Target, the virulence factor domain-containing protein from Rhodobacterales: MSDLTLLCWRDIPAQIIVGKGRKAIKIQLSDKFEKAIDRCAMKANLKDSDSYLGEWKKLVFKHSESTDKEAAEKESDRLEQKFDAKTLKLYVDNDGWTPIQFK

Starting nanobody, numbered sequentially along its chain: QVQLVESGGGLVQAGGSLRLSCAASGSTISHRIVGWYRQAPGKERELVAAIGGRSGLTYYADSVKGRFTISRDNAKNTVYLQMNSLKPEDTAVYYCAAFDPEELSAYWGQGTQVTVSS

Predicted starting complex, target first:
């Protein structure tokens, strides 16, 4: 039973990490996620490094997949599908936070 | 560890141009947001321009829009600030900073002086 970690800026995910150390499986999500994060960060809080860096967070879950690689790939597929272009625009319009209509 | 070195500052007459360079060593900055900041004596440091990592998105402060252009050359691991139509109020020490969200850290250069005379 390994940890699955999402590296997010506010509520927008950027990277999936499964496992620990050098052997951890890491998946960088597609460029649309970084583009959304950059748009929000440049509008809101890029006045100094502490403000920008302070909005990054790690969300940790446990997974029960057969392998860490399978867990990472499934979560990557889920996030890529959930965050289509329309959805990302709604997150960007809400300054990187989950829009209320998705609760 | 990333080291950033700014260059290209100097003394220039109003209306002139300078190109600042922010060269990185120790690690690549191709996937990082890089910002140019400036600080005039007695004033707070302000963001002048920024460029996204892989996104290529750019930001400019209102005071420099249309006059300054930020760009990136990943092959040289360098970010540039082309400054045109310089004004005396652009006089400041200019700094570049690169942000690393994986290490939760920022790397700053030592700064380069830009002085614009009337």
């Amino acid at each position: 039973m390994s940890d699955l970690t999402l590296l997010c800026w506010r509520d927008i995910p950027a990277q999936i990490i499964v496992g620990k150390g050098r052997k951890a499986i890491k998946i960088q999500l597609s460029d649309k996620f970084e583009k959304a994060i950059d748009r929000c960060a440049m509008k809101a809080n890029l006045k100094d490094s502490d403000s920008y860096l302070g909005e990054w967070k790690k969300l940790v879950f446990k997974h029960s997949e057969s392998t860490d690689k399978e867990a990472a790939e499934k979560e990557s597929d889920r996030l890529e599908q959930k965050f289509d272009a329309k959805t990302l625009k709604l997150y960007v319009d809400n300054d990187g936070w989950t829009p209320i209509q998705f609760k | 560890q990333v080291q950033l070195v700014e260059s290209g500052g100097g003394l220039v007459q109003a209306g002139g141009s300078l190109r600042l360079s922010c060269a990185a060593s120790g690690s690549t900055i191709s996937h990082r947001i890089v910002g140019w900041y400036r600080q005039a004596p007695g004033k707070e440091r302000e963001l002048v321009a920024a460029i996204g990592g892989r996104s290529g998105l750019t930001y400019y402060a209102d005071s420099v829009k249309g006059r300054f252009t930020i760009s990136r050359d990943n092959a040289k691991n360098t970010v540039y600030l082309q400054m045109n139509s310089l004004k005396p109020e652009d006089t400041a020490v200019y700094y570049c900073a690169a942000f690393d969200p994986e290490e939760l850290s920022a790397y700053w250069g030592q700064g380069t002086q830009v002085t614009v005379s009337s």

All structures and binding outcomes described here were computed, not measured.

The first candidate changed the binder's arginine 54 to lysine and leucine 57 to lysine in CDR2, and aspartate 100 to tyrosine in CDR3; relative to the starting design, predicted binding deteriorated. Arg54 had formed salt bridges with target Asp31 and Glu34, while Leu57 had rested against target Lys35 and Arg39, where an added positive charge might be repelled. The candidate could not be placed reliably on the target, so its contacts were unknown. The starting design remained the current lead.

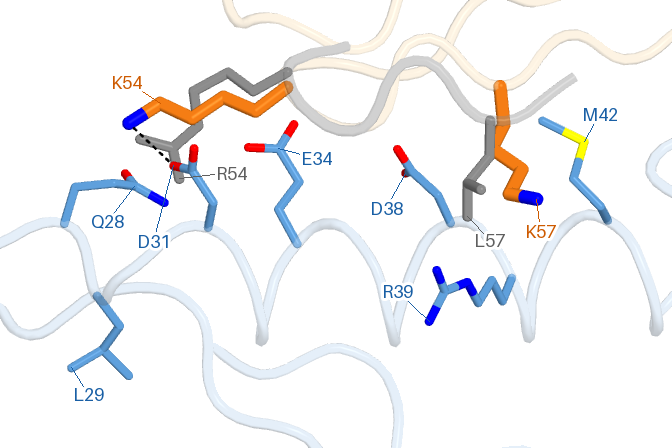
Arginine 54 to lysine and leucine 57 to lysine near target Asp31, Glu34 and Arg39, with old side chains gray, new ones orange and target residues blue. Throughout, dashed lines are the polar contacts of just the one model drawn; the discussion ignores those that don't recur across predictions.

According to the structural model, changing alanine 50 to leucine, arginine 54 to tyrosine and serine 55 to lysine in CDR2 decreased binding. Leu50 reached target Asn45, but Tyr54, lying against target Asp31 and Lys35, could not reproduce arginine's salt bridges. Lys55 made no lasting contact, whereas serine had hydrogen-bonded to target Asp38. The lost polar contacts with this acidic patch probably outweighed the new packing.

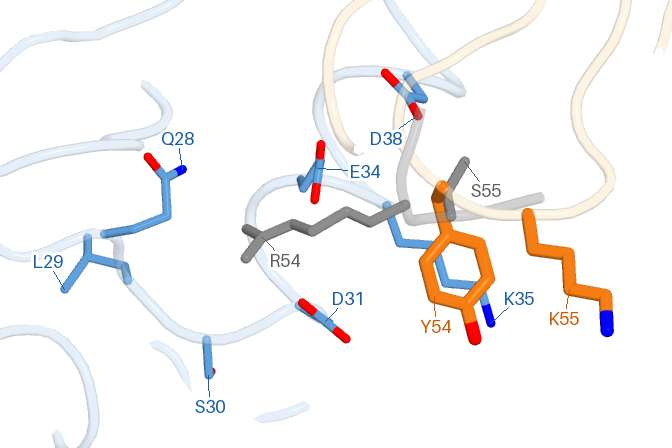
Arginine 54 to tyrosine and serine 55 to lysine, with target Asp31, Glu34, Lys35 and Asp38.

With isoleucine 51 to threonine, glycine 53 to phenylalanine and serine 55 to proline, all in CDR2, computed target engagement was greatly reduced. The Gly53 backbone and Ser55 had both hydrogen-bonded to target Asp38. No dependable bound arrangement emerged. A bulky ring might crowd this loop, and proline lacks serine's hydroxyl, but no single replacement could be blamed.

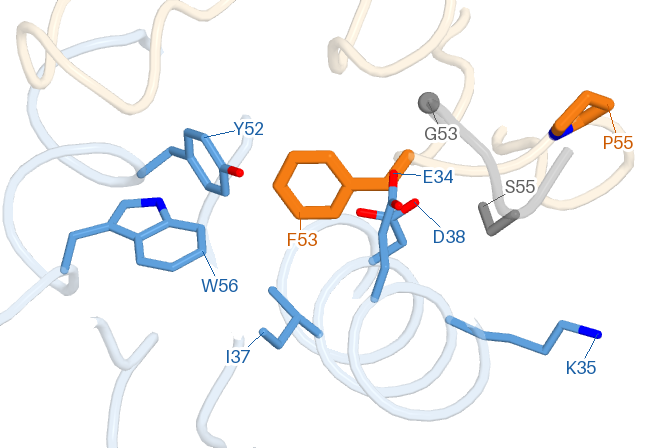
Glycine 53 to phenylalanine and serine 55 to proline, laid onto the earlier design's pose beside target Glu34, Asp38 and Tyr52.

The next candidate combined arginine 32 to phenylalanine and isoleucine 33 to leucine in CDR1 with phenylalanine 99 to leucine in CDR3; predicted binding improved. Leu33 kept contact with target Leu46 and Tyr52 but left Asp38, and Leu99 added target Leu53 to the existing contacts with Ser49 and Tyr52. Neither side chain at position 32 engaged the target consistently. Elsewhere, binder Pro101 gained target Tyr52, and Arg54 lost its salt bridge to target Asp31. A better fit to the hydrophobic patch was a plausible cause, although the contributions could not be separated. All three replacements were carried forward as the current lead.

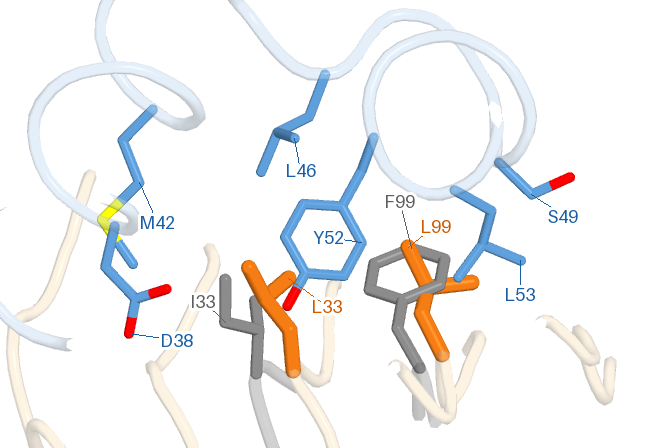
Isoleucine 33 to leucine and phenylalanine 99 to leucine, with target Leu46, Ser49, Tyr52 and Leu53.

In the model, leucine 57 to tyrosine in CDR2, together with aspartate 100 to glycine and proline 101 to arginine in CDR3, decreased binding sharply. Arg101 formed a salt bridge with target Glu34 but gave up proline's contact with target Tyr52. Tyr57 no longer reached target Lys35, and binder Leu99 lost target Leu53. Adding a glycine while removing a proline may have loosened CDR3 more than a new charge pair could offset.

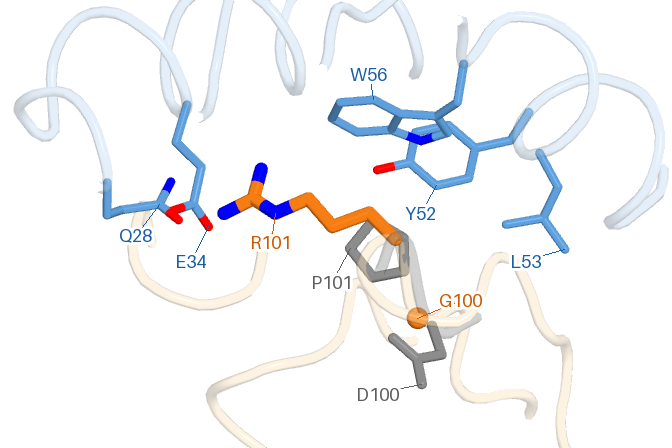
Proline 101 to arginine and aspartate 100 to glycine, with target Glu34, Tyr52, Leu53 and Trp56.

The predicted effect of leucine 33 to tryptophan, glycine 52 to leucine and serine 105 to arginine, one in each CDR, was a large reduction in engagement. Leu33 had sat against target Leu46 and Tyr52, while the other two had only grazed the target. All three replacements added bulk, so crowding was possible, but the modelled complex was too uncertain to show it.

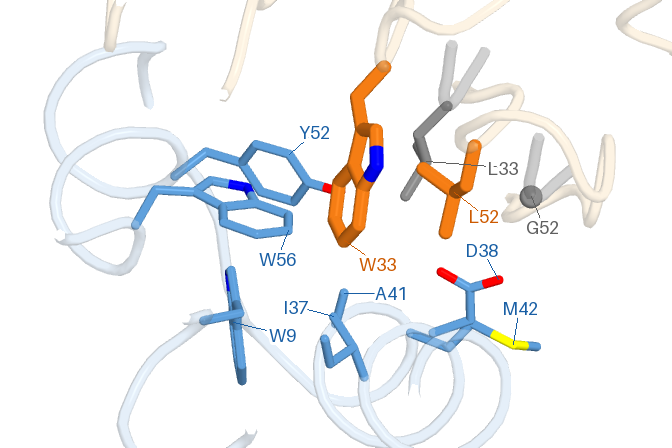
Leucine 33 to tryptophan and glycine 52 to leucine, with target Asp38, Met42 and Tyr52.

Another candidate changed leucine 57 to proline and tyrosine 59 to methionine in CDR2, and proline 101 to alanine in CDR3; relative to the current lead, computed binding deteriorated. Pro57 touched target Asp38 and Arg39 but lost Lys35 and Met42. Met59 lay against target Asn45 without tyrosine's hydrogen bond, and Ala101 kept target Trp56 but lost Tyr52. Binder Arg54 and Ser55 also lost contacts with target Glu34, suggesting a shift in CDR2 that new contacts from Ala50 and Gly53 did not repay.

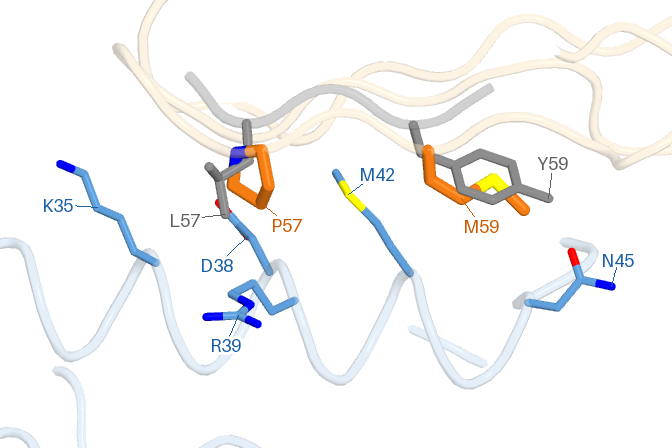
Leucine 57 to proline and tyrosine 59 to methionine, with target Lys35, Arg39, Met42 and Asn45.

According to the model, glycine 53 to serine alone decreased binding. Glycine had sat at the edge of target Glu34 and Asp38, and serine added a hydrogen bond to Glu34. However, binder Leu57 traded target Lys35 for Asp38, Ser55 lost its packing against target Glu34, and framework Tyr37 lost its hydrogen bond to the backbone of target Leu46. Even a small side chain here appeared to alter how the nanobody was seated.

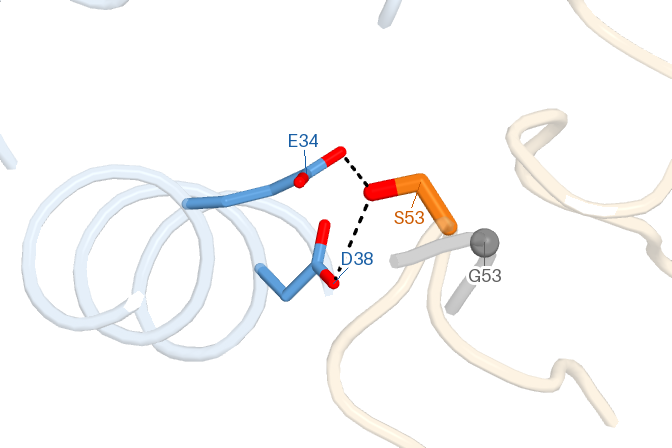
Glycine 53 to serine, with target Glu34 and Asp38.

With serine 105 to lysine in CDR3, predicted engagement was comparable to that of the current lead. Both side chains only brushed target Leu53, consistent with a peripheral position. The hydrogen bond from binder Tyr59 to target Asn45 disappeared without evident cost. The replacement was not kept.

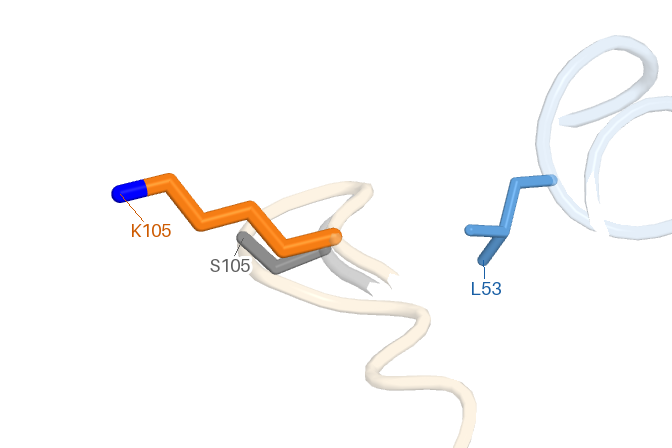
Serine 105 to lysine, with target Leu53.

The following candidate changed leucine 104 to asparagine in CDR3; modelled binding improved. Leucine had leaned on target Trp56, whereas asparagine made only glancing contact with target Leu53. The gains lay elsewhere: binder Glu102 hydrogen-bonded to target Gln15, and Leu57 added target Asp38. A polar residue may have let the loop settle more favorably, though the contacts at position 104 did not themselves explain the result. This candidate became the current lead.

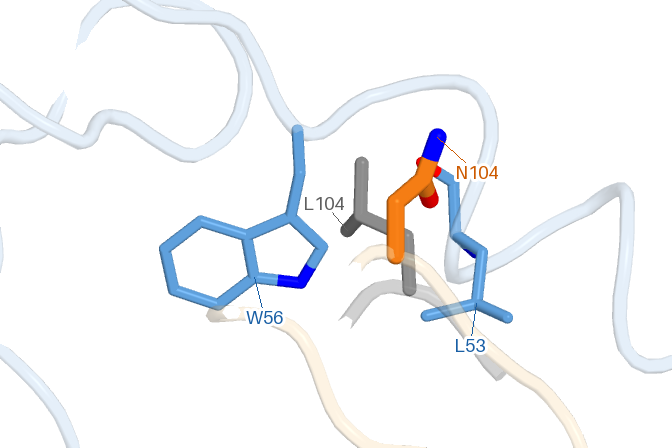
Leucine 104 to asparagine, with target Leu53 and Trp56.

In the structural model, combining glycine 53 to serine, leucine 57 to isoleucine and serine 105 to lysine decreased binding. Ser53 hydrogen-bonded to target Glu34 and Asp38, and binder Arg54 recovered its links to target Leu29 and Asp31. Against that, Ile57 lost target Asp38 and Glu102 lost target Gln15, while Lys105 stayed peripheral. The extra polar contacts may not have covered the cost of displacing water or adjusting the loop.

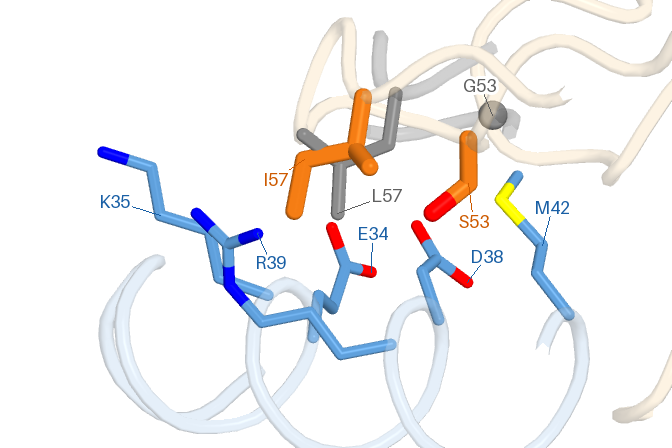
Leucine 57 to isoleucine and glycine 53 to serine, with target Glu34, Lys35, Asp38, Arg39 and Met42.

When glycine 53 to serine was tried alone on the lead carrying Asn104, computed engagement was greatly reduced. Serine again hydrogen-bonded to target Glu34, and binder Leu57 again lost target Lys35; the bond from Glu102 to target Gln15 also went. The repeated penalty suggested that this part of CDR2 depended on glycine's small size or backbone freedom.

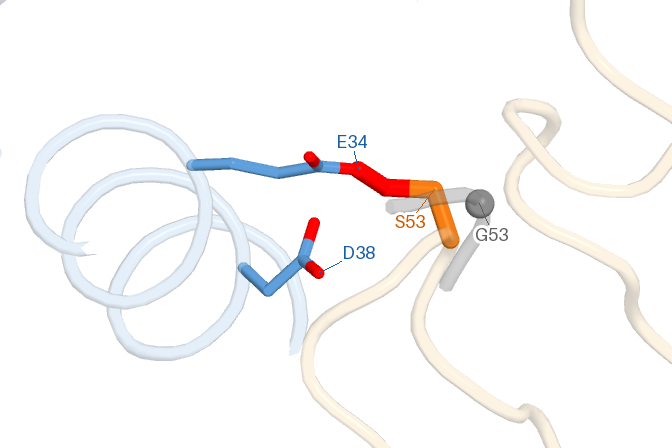
Glycine 53 to serine in the Asn104 background, with target Glu34 and Asp38.

Serine 105 to lysine was also repeated on this lead; predicted binding was essentially unchanged. Lysine, like serine, merely skimmed target Leu53, and no other contact changed. The long, charged side chain probably remained in solvent. Ser105 was retained.

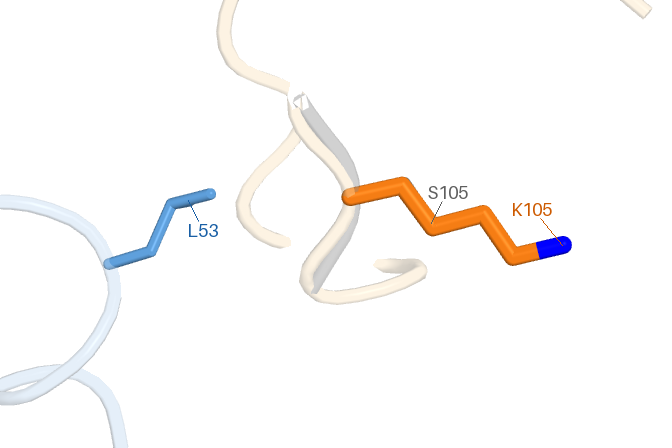
Serine 105 to lysine in the Asn104 background, with target Leu53.

According to the model, serine 55 to alanine in CDR2 decreased binding severely. Removing the hydroxyl eliminated the hydrogen bond to target Asp38, and alanine lay instead against target Asp31, Glu34 and Lys35. New backbone hydrogen bonds to Glu34 appeared, but binder Arg54 lost its salt bridge to that residue and Leu57 lost target Lys35. The serine's bond to Asp38 therefore seemed to hold the whole loop in register.

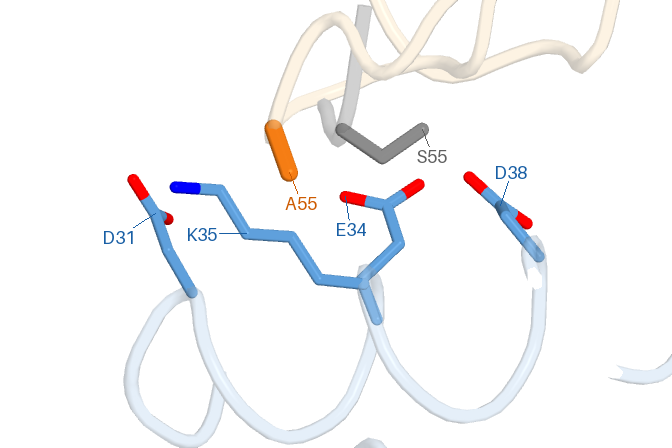
Serine 55 to alanine, with target Asp31, Glu34, Lys35 and Asp38.

The computed effect of arginine 54 to lysine, this time alone, was a steep fall in engagement. Lysine preserved the packing and backbone hydrogen bond with target Glu34, but lost the salt bridge and the contact with target Gln28. Binder Glu102 also let go of target Gln15. Positive charge was apparently insufficient, perhaps because arginine's flat guanidinium group reaches farther and can offer a carboxylate paired hydrogen bonds.

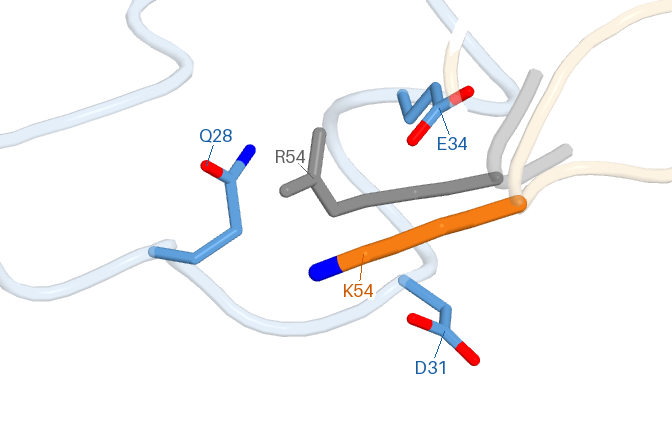
Arginine 54 to lysine, with target Gln28, Asp31 and Glu34.

A further candidate changed isoleucine 29 to phenylalanine and serine 30 to glycine in CDR1, and leucine 57 to isoleucine in CDR2; predicted binding deteriorated. Positions 29 and 30 had no stable target contact before or after, and Ile57 met the same target residues as leucine: Lys35, Asp38, Arg39 and Met42. The contacts did not account for the decline.

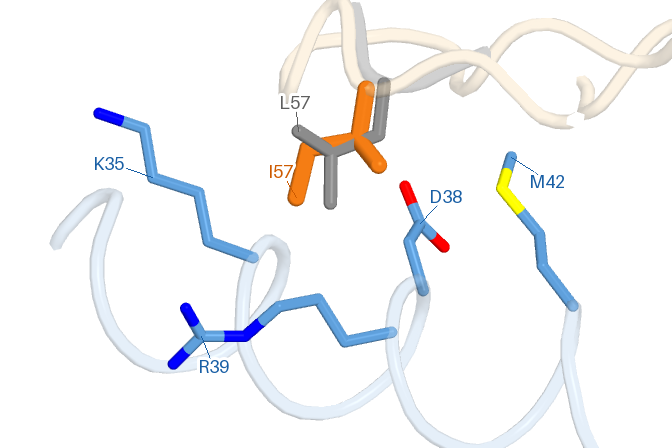
Leucine 57 to isoleucine, with target Lys35, Asp38, Arg39 and Met42.

In the model, aspartate 100 to glutamate in CDR3 left binding largely unaffected. Either acid scarcely reached target Leu53, so the extra length probably mattered little. Binder Glu102 exchanged its hydrogen bond to target Gln15 for a backbone hydrogen bond with target Lys58. The current lead kept Asp100.

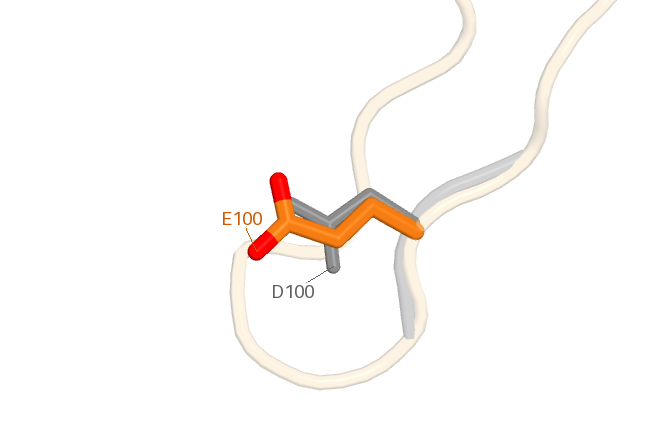
Aspartate 100 to glutamate, with no target residue close enough to be drawn.

With valine 34 to threonine in the binder's CDR1, predicted engagement was comparable to that of the current lead. Neither of these similarly shaped side chains held a contact with the target. Binder Leu99 lost target Leu53 and Glu102 lost target Gln15, suggesting that neither contact was indispensable. The replacement was not adopted.

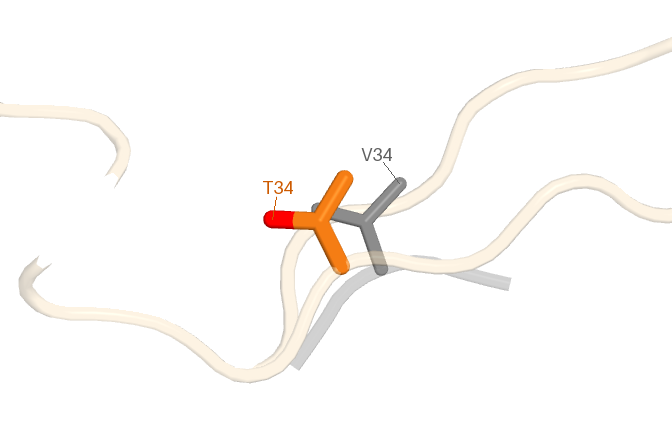
Valine 34 to threonine, with no target residue close enough to be drawn.

The best design overall carried arginine 32 to phenylalanine, isoleucine 33 to leucine, phenylalanine 99 to leucine and leucine 104 to asparagine. It was predicted to bind far better than the starting nanobody, with moderate confidence in the modelled interface.

Final sequence: QVQLVESGGGLVQAGGSLRLSCAASGSTISHFLVGWYRQAPGKERELVAAIGGRSGLTYYADSVKGRFTISRDNAKNTVYLQMNSLKPEDTAVYYCAALDPEENSAYWGQGTQVTVSS

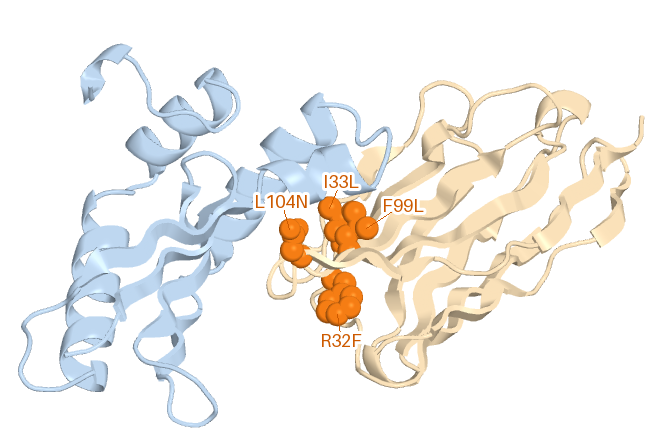
The whole final complex, with the target pale blue, the binder pale orange and the side chains that differ from the start as orange spheres.

The predictions favored a binder whose CDR2 closely matched the target helix bearing Glu34 and Asp38. Single replacements gave the clearest evidence: arginine at 54 for the salt bridge to target Glu34, serine at 55 for the hydrogen bond to target Asp38, and glycine at 53, probably for its size or flexibility. Binder Leu57 lay across target Lys35, Asp38, Arg39 and Met42, with Tyr59 also against Met42. Every candidate that changed either fared worse, though always with other replacements present.

On the target's hydrophobic patch, the predictions favored medium-sized nonpolar side chains: Leu33 against target Leu46 and Tyr52, Leu99 against target Ser49, Tyr52 and Leu53, and Pro101 against target Trp56. These preferences came only from combined replacements. Framework Tyr37 and Leu47 held target Leu46, and binder Glu102 paired with target Gln15 and Lys26, but none of these was varied. Polar asparagine was preferred to leucine at binder position 104, while Thr34, Glu100 and Lys105 were tolerated without benefit. The predictions argued against even conservative replacements at binder positions 53 to 55 and, less directly, against adding bulk at 33 and 52 or loosening CDR3 at 100 and 101. A new hydrogen bond or salt bridge did not improve predicted binding when it came with a disturbance of the existing CDR2 contacts.